Researcher: The target is a C40 family peptidase from Eubacteriales, possibly just one domain of it: MPYQWGASGPDKFDCSGFTQYVFKHSVGVSIPRVSREQANFGSAISMGNYAPGDLVYFDTDGDGTTNHVGIYVGNSKFIHCSGTQTNPNKVKVDNLTSSYWSKVLLGARRFV

The starting design is a nanobody: EVQLVESGGGLVQAGGSLRLSCVASGITDDMFFQAWYRQPPGNERDWVATIFLGRTNYADSVKGRFTVSRDNAKNTLYLQMNSLEPEDTATYYCWDLPNNIWGQGTLVTVSS

The predicted pose of the binder on its target:
Amino acid sequence: MPYQWGASGPDKFDCSGFTQYVFKHSVGVSIPRVSREQANFGSAISMGNYAPGDLVYFDTDGDGTTNHVGIYVGNSKFIHCSGTQTNPNKVKVDNLTSSYWSKVLLGARRFV
Amino acid sequence: EVQLVESGGGLVQAGGSLRLSCVASGITDDMFFQAWYRQPPGNERDWVATIFLGRTNYADSVKGRFTVSRDNAKNTLYLQMNSLEPEDTATYYCWDLPNNIWGQGTLVTVSS
Repeated sequence: MPYQWGASGPDKFDCSGFTQYVFKHSVGVSIPRVSREQANFGSAISMGNYAPGDLVYFDTDGDGTTNHVGIYVGNSKFIHCSGTQTNPNKVKVDNLTSSYWSKVLLGARRFV
Repeated sequence: EVQLVESGGGLVQAGGSLRLSCVASGITDDMFFQAWYRQPPGNERDWVATIFLGRTNYADSVKGRFTVSRDNAKNTLYLQMNSLEPEDTATYYCWDLPNNIWGQGTLVTVSS
């Protein structure tokens, strides 16, 4: 087996490491490492006005601050990494209009 | 359940061209991020090119000579390689980030 991509950096992608990797390798843009700083980077996007490639950010802890990020990919879907101790590189596609994600969504940012 | 198969490698003289293909099979609905990597003999795997939501980006060493593209109808990722140099000799792999799946690789040998 060739050396796995995720092992050349941190042992796992967390949510903000995943977005950082994607933006760097897709459009050559370096965004902040920490999710809450990503949520303040680039241009603010008004609610519902998302375009593919926008960063979406969330408050999944209920403390009013960003702790999770993903990338909007169209059709109300976003891609994100939910890394855990048991599945540290779990990439998922979820829907922004689902009951859970719509409740925790804080906003979106556009970097290009 | 998703599989990637590269083809199109071979022996070519310096200055020549090759077109690599990467055919995806299985459930391909979420192939938003695909990339080409290459592994020169005795070296680690290096990023070559990325396609993300229709946007392309390239490593500096191949910019202007290589073109990545995708035919969605055929579920096929292409790498057109022009003006090949001996330093381009490597096994070329395609990668689908959302599924974290690599192809088996196709060998490209560029002779002087």

How does it sit?

Modeller: The structures and binding effects discussed here are all inferred by computation, not observed. Numbering is sequential along each chain, with no antibody scheme.

The nanobody covers a largely hydrophobic patch of helix and strand. Along the helical part, its F33 and W95 meet target Y21, which also hydrogen-bonds to framework Y37. Binder W47, T50 and N57 gather around target H25, R55 lies against V27, and L97 touches F18. Binder F52 spans helix and strand, reaching target V22, S26 and I71. On the strand side, binder F32, L53 and P98 cover target V73, V93 and I79 between them, and D30 forms a salt bridge with K77.

Researcher: What does L97N+P98V do in CDR3?

Modeller: It is predicted to impair binding, so the starting design stays. Binder residue 97 leaves target F18 for V91, while valine at 98 keeps I79 and adds V93. A polar amide probably suits this greasy surface less than leucine does, though the effects of the two edits can't be separated.

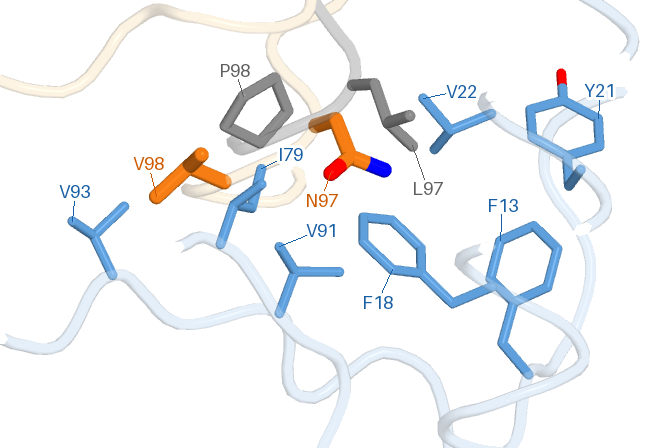
L97N+P98V near target F18, I79, V91 and V93, with old side chains gray, new ones orange and target residues blue. In every panel, a dashed line is a polar contact in that particular model; the text goes by what most predictions agree on, which may be fewer bonds.

Researcher: What about D30E+P98Q?

Modeller: Computed binding goes up, and this becomes the best design so far. In CDR1, E30 gives up the salt bridge to target K77 and the contact with V93. In CDR3, Q98 keeps target I79 and also reaches V91. Glutamine's longer, flexible side chain may fit these strands better, but neither edit can be credited alone. The salt bridge, at least, appears dispensable.

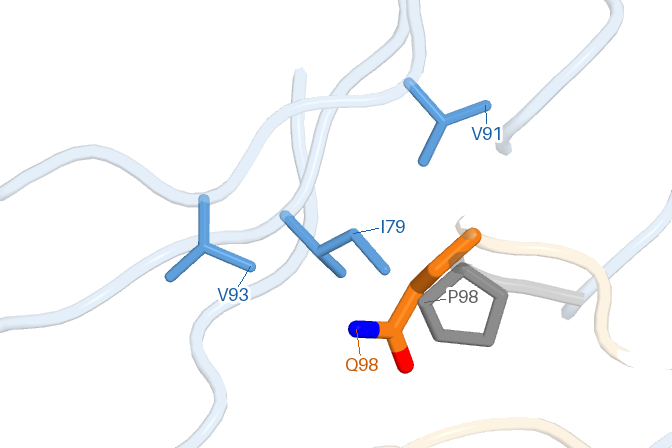
P98Q beside target I79, V91 and V93.

Researcher: How does F32Y+F52Y+N57R compare with that?

Modeller: The combination is expected to hurt and is dropped. Binder Y32 holds target V73 but loses V93. In CDR2, Y52 leaves V22 and I71 for S26 and V27, and R57 trades its contacts with H25 and S26, including a backbone hydrogen bond, for V27. Binder Y37 also loses its hydrogen bond to target Y21, and W47 comes off H25. The grip on the helical region seems to loosen broadly.

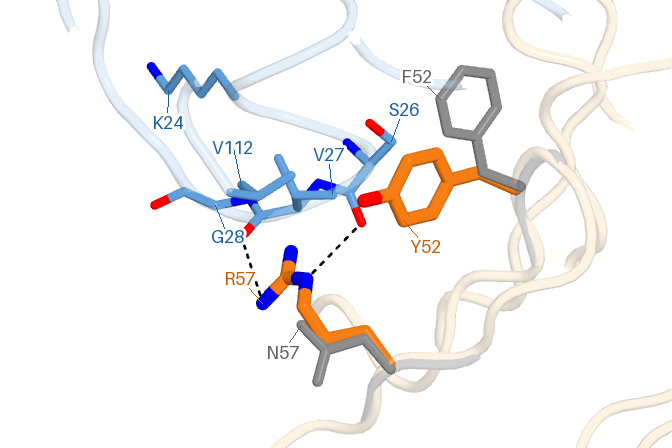
N57R and F52Y near target K24, S26, V27 and G28, with the old binder laid onto the new pose.

Researcher: And F32Y by itself?

Modeller: That edit is expected to enhance affinity, and it joins the best design so far. Tyrosine lies against target V73 and V93 just as phenylalanine does, so the contacts don't explain the gain. The result does suggest that the previous setback comes from the CDR2 edits, or from how the three combine.

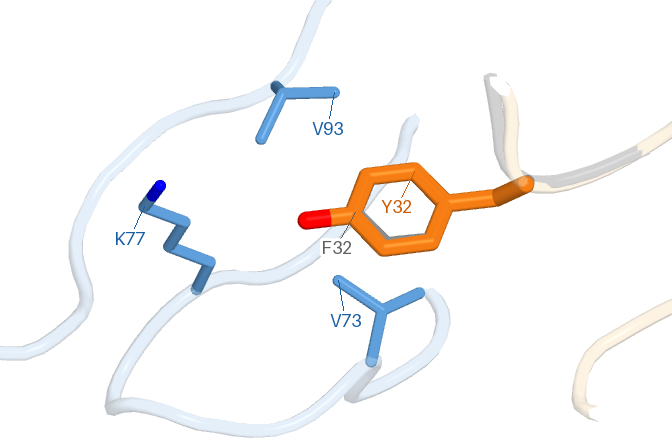
F32Y beside target V73, K77 and V93.

Researcher: What happens with Y32H+F33Y+L97I?

Modeller: Computed binding goes down, so none of these is kept. The smaller, more polar H32 retains target V73 but not V93. Binder Y33 still meets Y21 and V22. Leucine 97, which touches target F18, Y21 and V91 in the best design so far, becomes an isoleucine that swaps V91 for F13. Poorer coverage of the strand valines is a plausible cause.

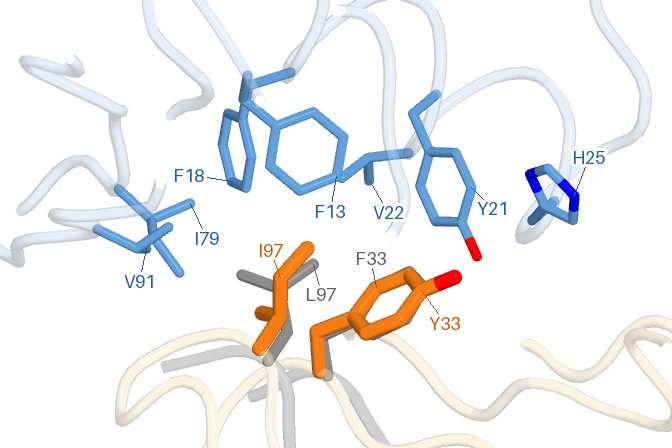
L97I and F33Y among target F13, F18, Y21, V22 and V91.

Researcher: What does the calculation make of Q98W?

Modeller: It strongly disfavors the edit. Glutamine rests against target I79 and V91, whereas the tryptophan variant has no reliable placement on the target. A bulky, rigid indole may simply not fit here, however hydrophobic the neighbors are.

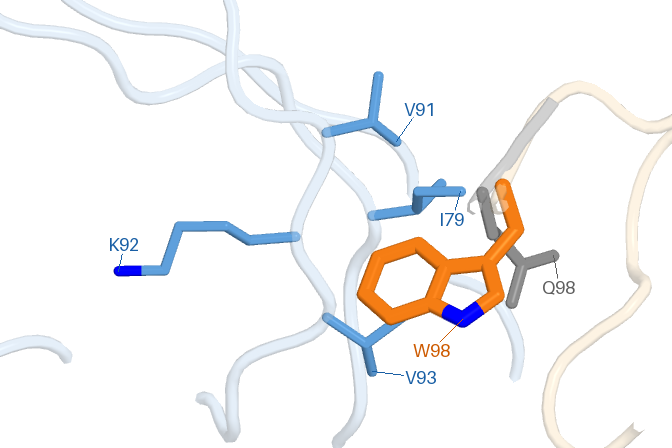
Q98W beside target I79, V91, K92 and V93.

Researcher: How does F33N+R55D fare?

Modeller: It is predicted to impair binding severely, and no dependable complex emerges. Asparagine removes the CDR1 ring that covers target Y21 and V22. Aspartate replaces the long CDR2 side chain lying along V27 with a short one of opposite charge. Either could leave hydrophobic surface poorly covered.

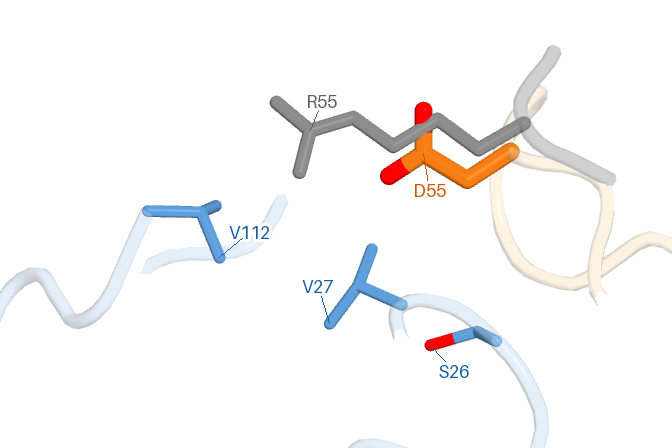
R55D near target S26, V27 and V112, with the variant laid onto the earlier design's pose.

Researcher: Suppose the only edit is R55L.

Modeller: That is expected to reduce affinity, so arginine stays. Leucine still touches target V27, but nearby binder N57 loses a hydrogen bond it makes to the backbone of target K24 in the best design so far. Arginine may help position CDR2 in a way that a purely hydrophobic side chain does not.

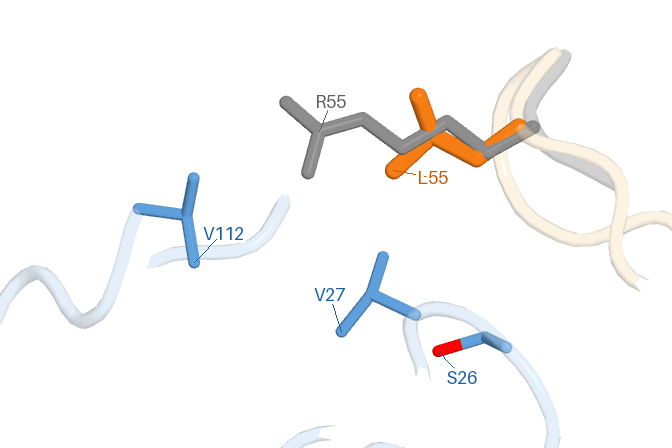
R55L beside target S26, V27 and V112.

Researcher: What comes of D29E+F33Y+Q34L, all in CDR1?

Modeller: The set is expected to help, and all three edits are carried forward in the new best design so far. Binder Y33 keeps target Y21 and V22, while residues 29 and 34 have no persistent target contact before or after. Binder T50 even loses its hydrogen bond to the backbone of target H25. The contacts don't account for the improvement. An effect on the loop's shape is possible, but no single edit is isolated.

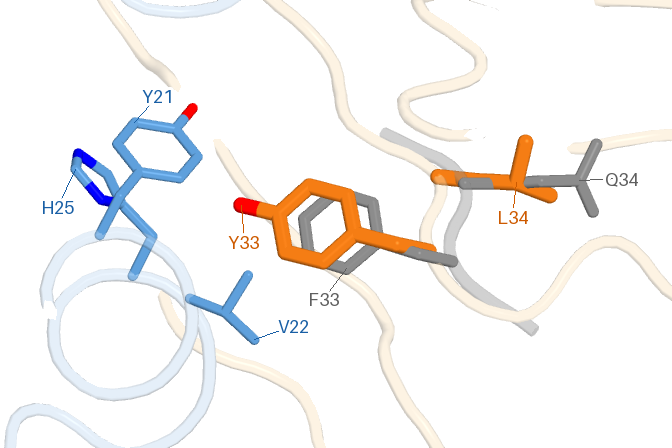
F33Y and Q34L near target Y21, V22 and H25.

Researcher: From there, what about F52H+L53Y+L97F?

Modeller: Computed binding falls sharply, and the variant has no trustworthy pose. Three hydrophobic contact residues change together: F52 against target V22, S26 and I71, L53 against P52 and V73, and L97 against F18, Y21 and V91. Histidine adds polarity and the other two add bulk, so several mismatches are possible.

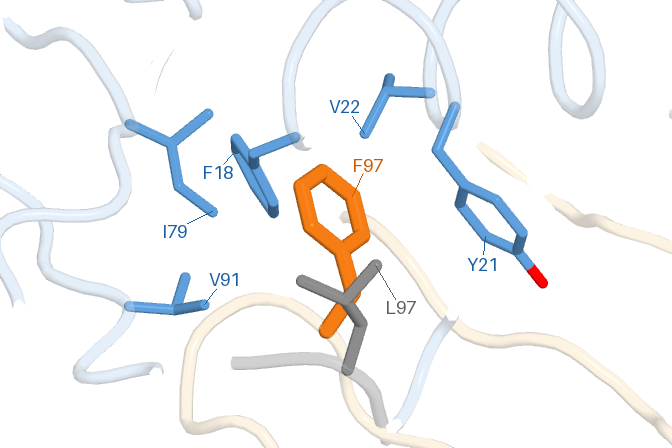
L97F among target F18, Y21, V22, I79 and V91.

Researcher: What is the prediction for Y32V?

Modeller: It is expected to reduce affinity greatly. Valine loses target V73 and V93 and only grazes I79. A new contact elsewhere, between binder W102 and target Y3, does not make up for it. Position 32 seems to need the reach of a large ring to cover both valines, so hydrophobicity alone is not enough.

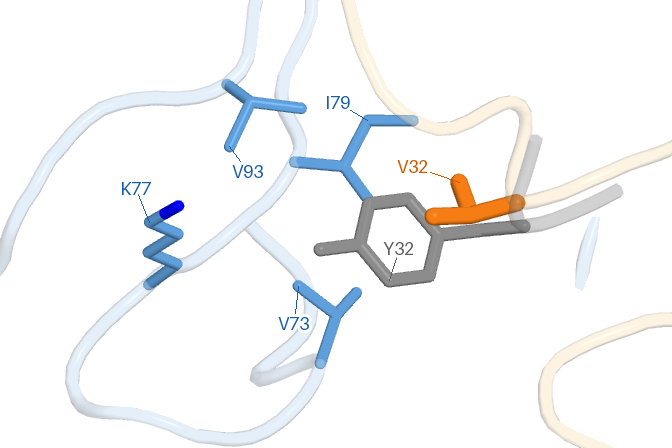
Y32V near target V73, K77, I79 and V93.

Researcher: And T50N+R55T+L97N?

Modeller: These are heavily disfavored by the calculation, which cannot place the binder with confidence. The edits alter the CDR2 residue against target H25 and S26, shorten the one along V27, and put an amide into the hydrophobic site formed by F18, Y21 and V91. L97N also appears in an earlier disfavored variant, which makes it a suspect without proving it responsible.

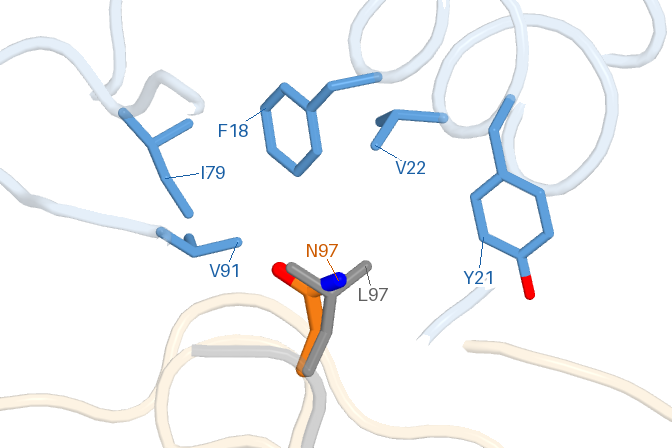
L97N near target F18, Y21 and V91, with the variant laid onto the earlier design's pose.

Researcher: What does F52S do alone?

Modeller: It is expected to hurt badly. Serine merely brushes target S26, abandoning V22 and I71, and the binder shifts position. Binder T50 regains its hydrogen bond to the backbone of target H25, but N57 loses its bond to K24 and its close packing against H25. The phenyl ring probably anchors CDR2 by filling the space between helix and strand.

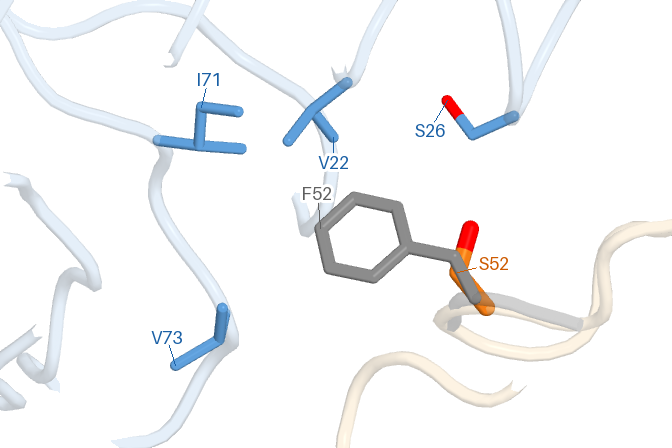
F52S among target V22, S26, I71 and V73.

Researcher: How about Y32D+R55L+N100R?

Modeller: Computed binding drops steeply, with no credible arrangement of the complex. Aspartate puts a charge where the ring covers target V73 and V93, a likely penalty, and R55L is already disfavored alone. Binder N100 in CDR3 has no stable target contact to lose, and the effect of arginine there is unknown.

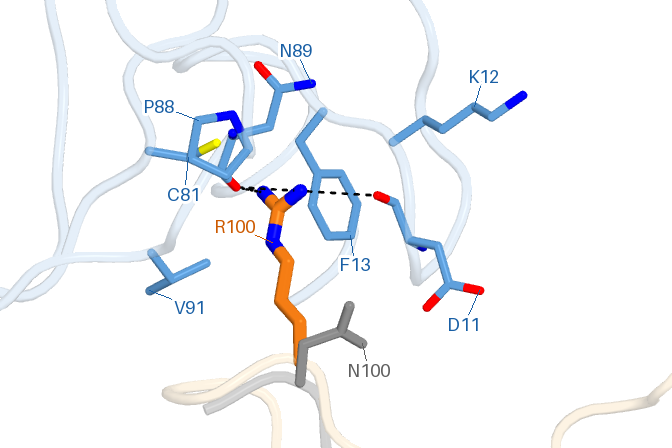
N100R near target D11, K12, F13, P88 and N89.

Researcher: What follows from F52W+L97F?

Modeller: The pair is predicted to impair binding by a wide margin. W52 meets the same target residues as phenylalanine, and F97 keeps F18 and Y21 while trading V91 for V22. However, binder R55 comes off target V27, and N57 loses its K24 hydrogen bond and its packing against H25. The larger rings may push the neighboring part of CDR2 away, though which one matters is unresolved.

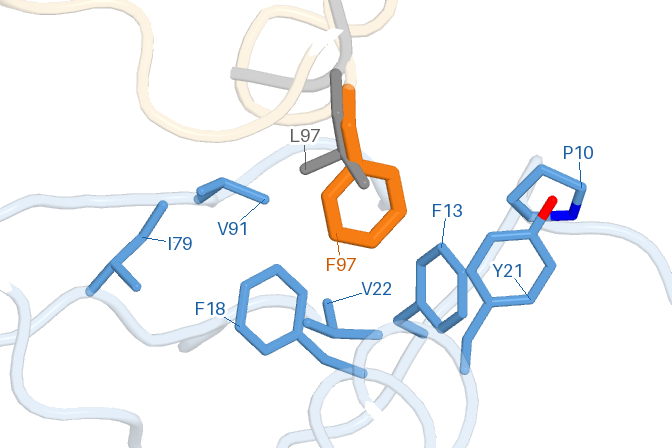
L97F near target F13, F18, Y21, V22 and V91.

Researcher: What about Y33P+F52V?

Modeller: The calculation strongly disfavors it and finds no convincing pose. Both rings that flank target V22 disappear, presumably uncovering Y21 and I71 as well. Proline may also distort the CDR1 backbone.

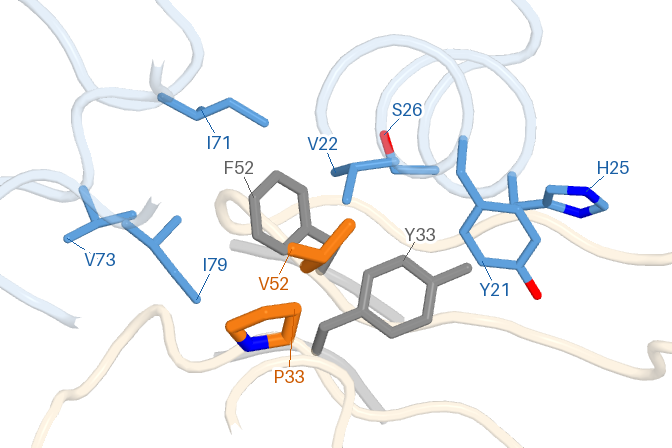
F52V and Y33P near target Y21, V22, S26 and I71.

Researcher: Which design is best overall?

Modeller: The one carrying D29E+D30E+F32Y+F33Y+Q34L+P98Q. Its predicted binding is far better than the starting design's, and its modelled interface is confident. Its sequence is: EVQLVESGGGLVQAGGSLRLSCVASGITEEMYYLAWYRQPPGNERDWVATIFLGRTNYADSVKGRFTVSRDNAKNTLYLQMNSLEPEDTATYYCWDLQNNIWGQGTLVTVSS

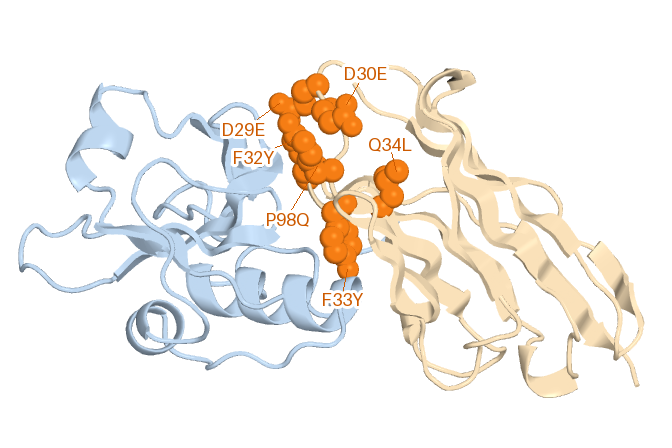
The whole final complex, with the target pale blue, the binder pale orange and side chains that differ from the start as orange spheres.

Researcher: So what does this target want from a binder?

Modeller: The predictions favor well-fitted rings over its hydrophobic patch: tyrosine at binder position 32 across target V73 and V93, an aromatic residue at 33 against Y21 and V22, and phenylalanine at 52 between V22, S26 and I71. The evidence is clearest at 32 and 52, where single edits to small side chains are very costly.

Around those rings, they favor leucine at 97 against target F18, Y21 and V91, glutamine at 98 beside I79, and arginine at 55 along V27. Binder L53, T50 and N57 are retained, with N57 bonding to the backbone of target K24 and H25, although these positions change only in combinations. Binder Y37, W47 and W95 support the interface around target Y21 and H25 but are never varied.

The predictions argue against shrinking the rings or putting tryptophan at 98 and, less directly, against extra bulk or polarity at 52 and 97. They favor side chains that cover the hydrophobic surface while leaving CDR2 seated against the target's helical region.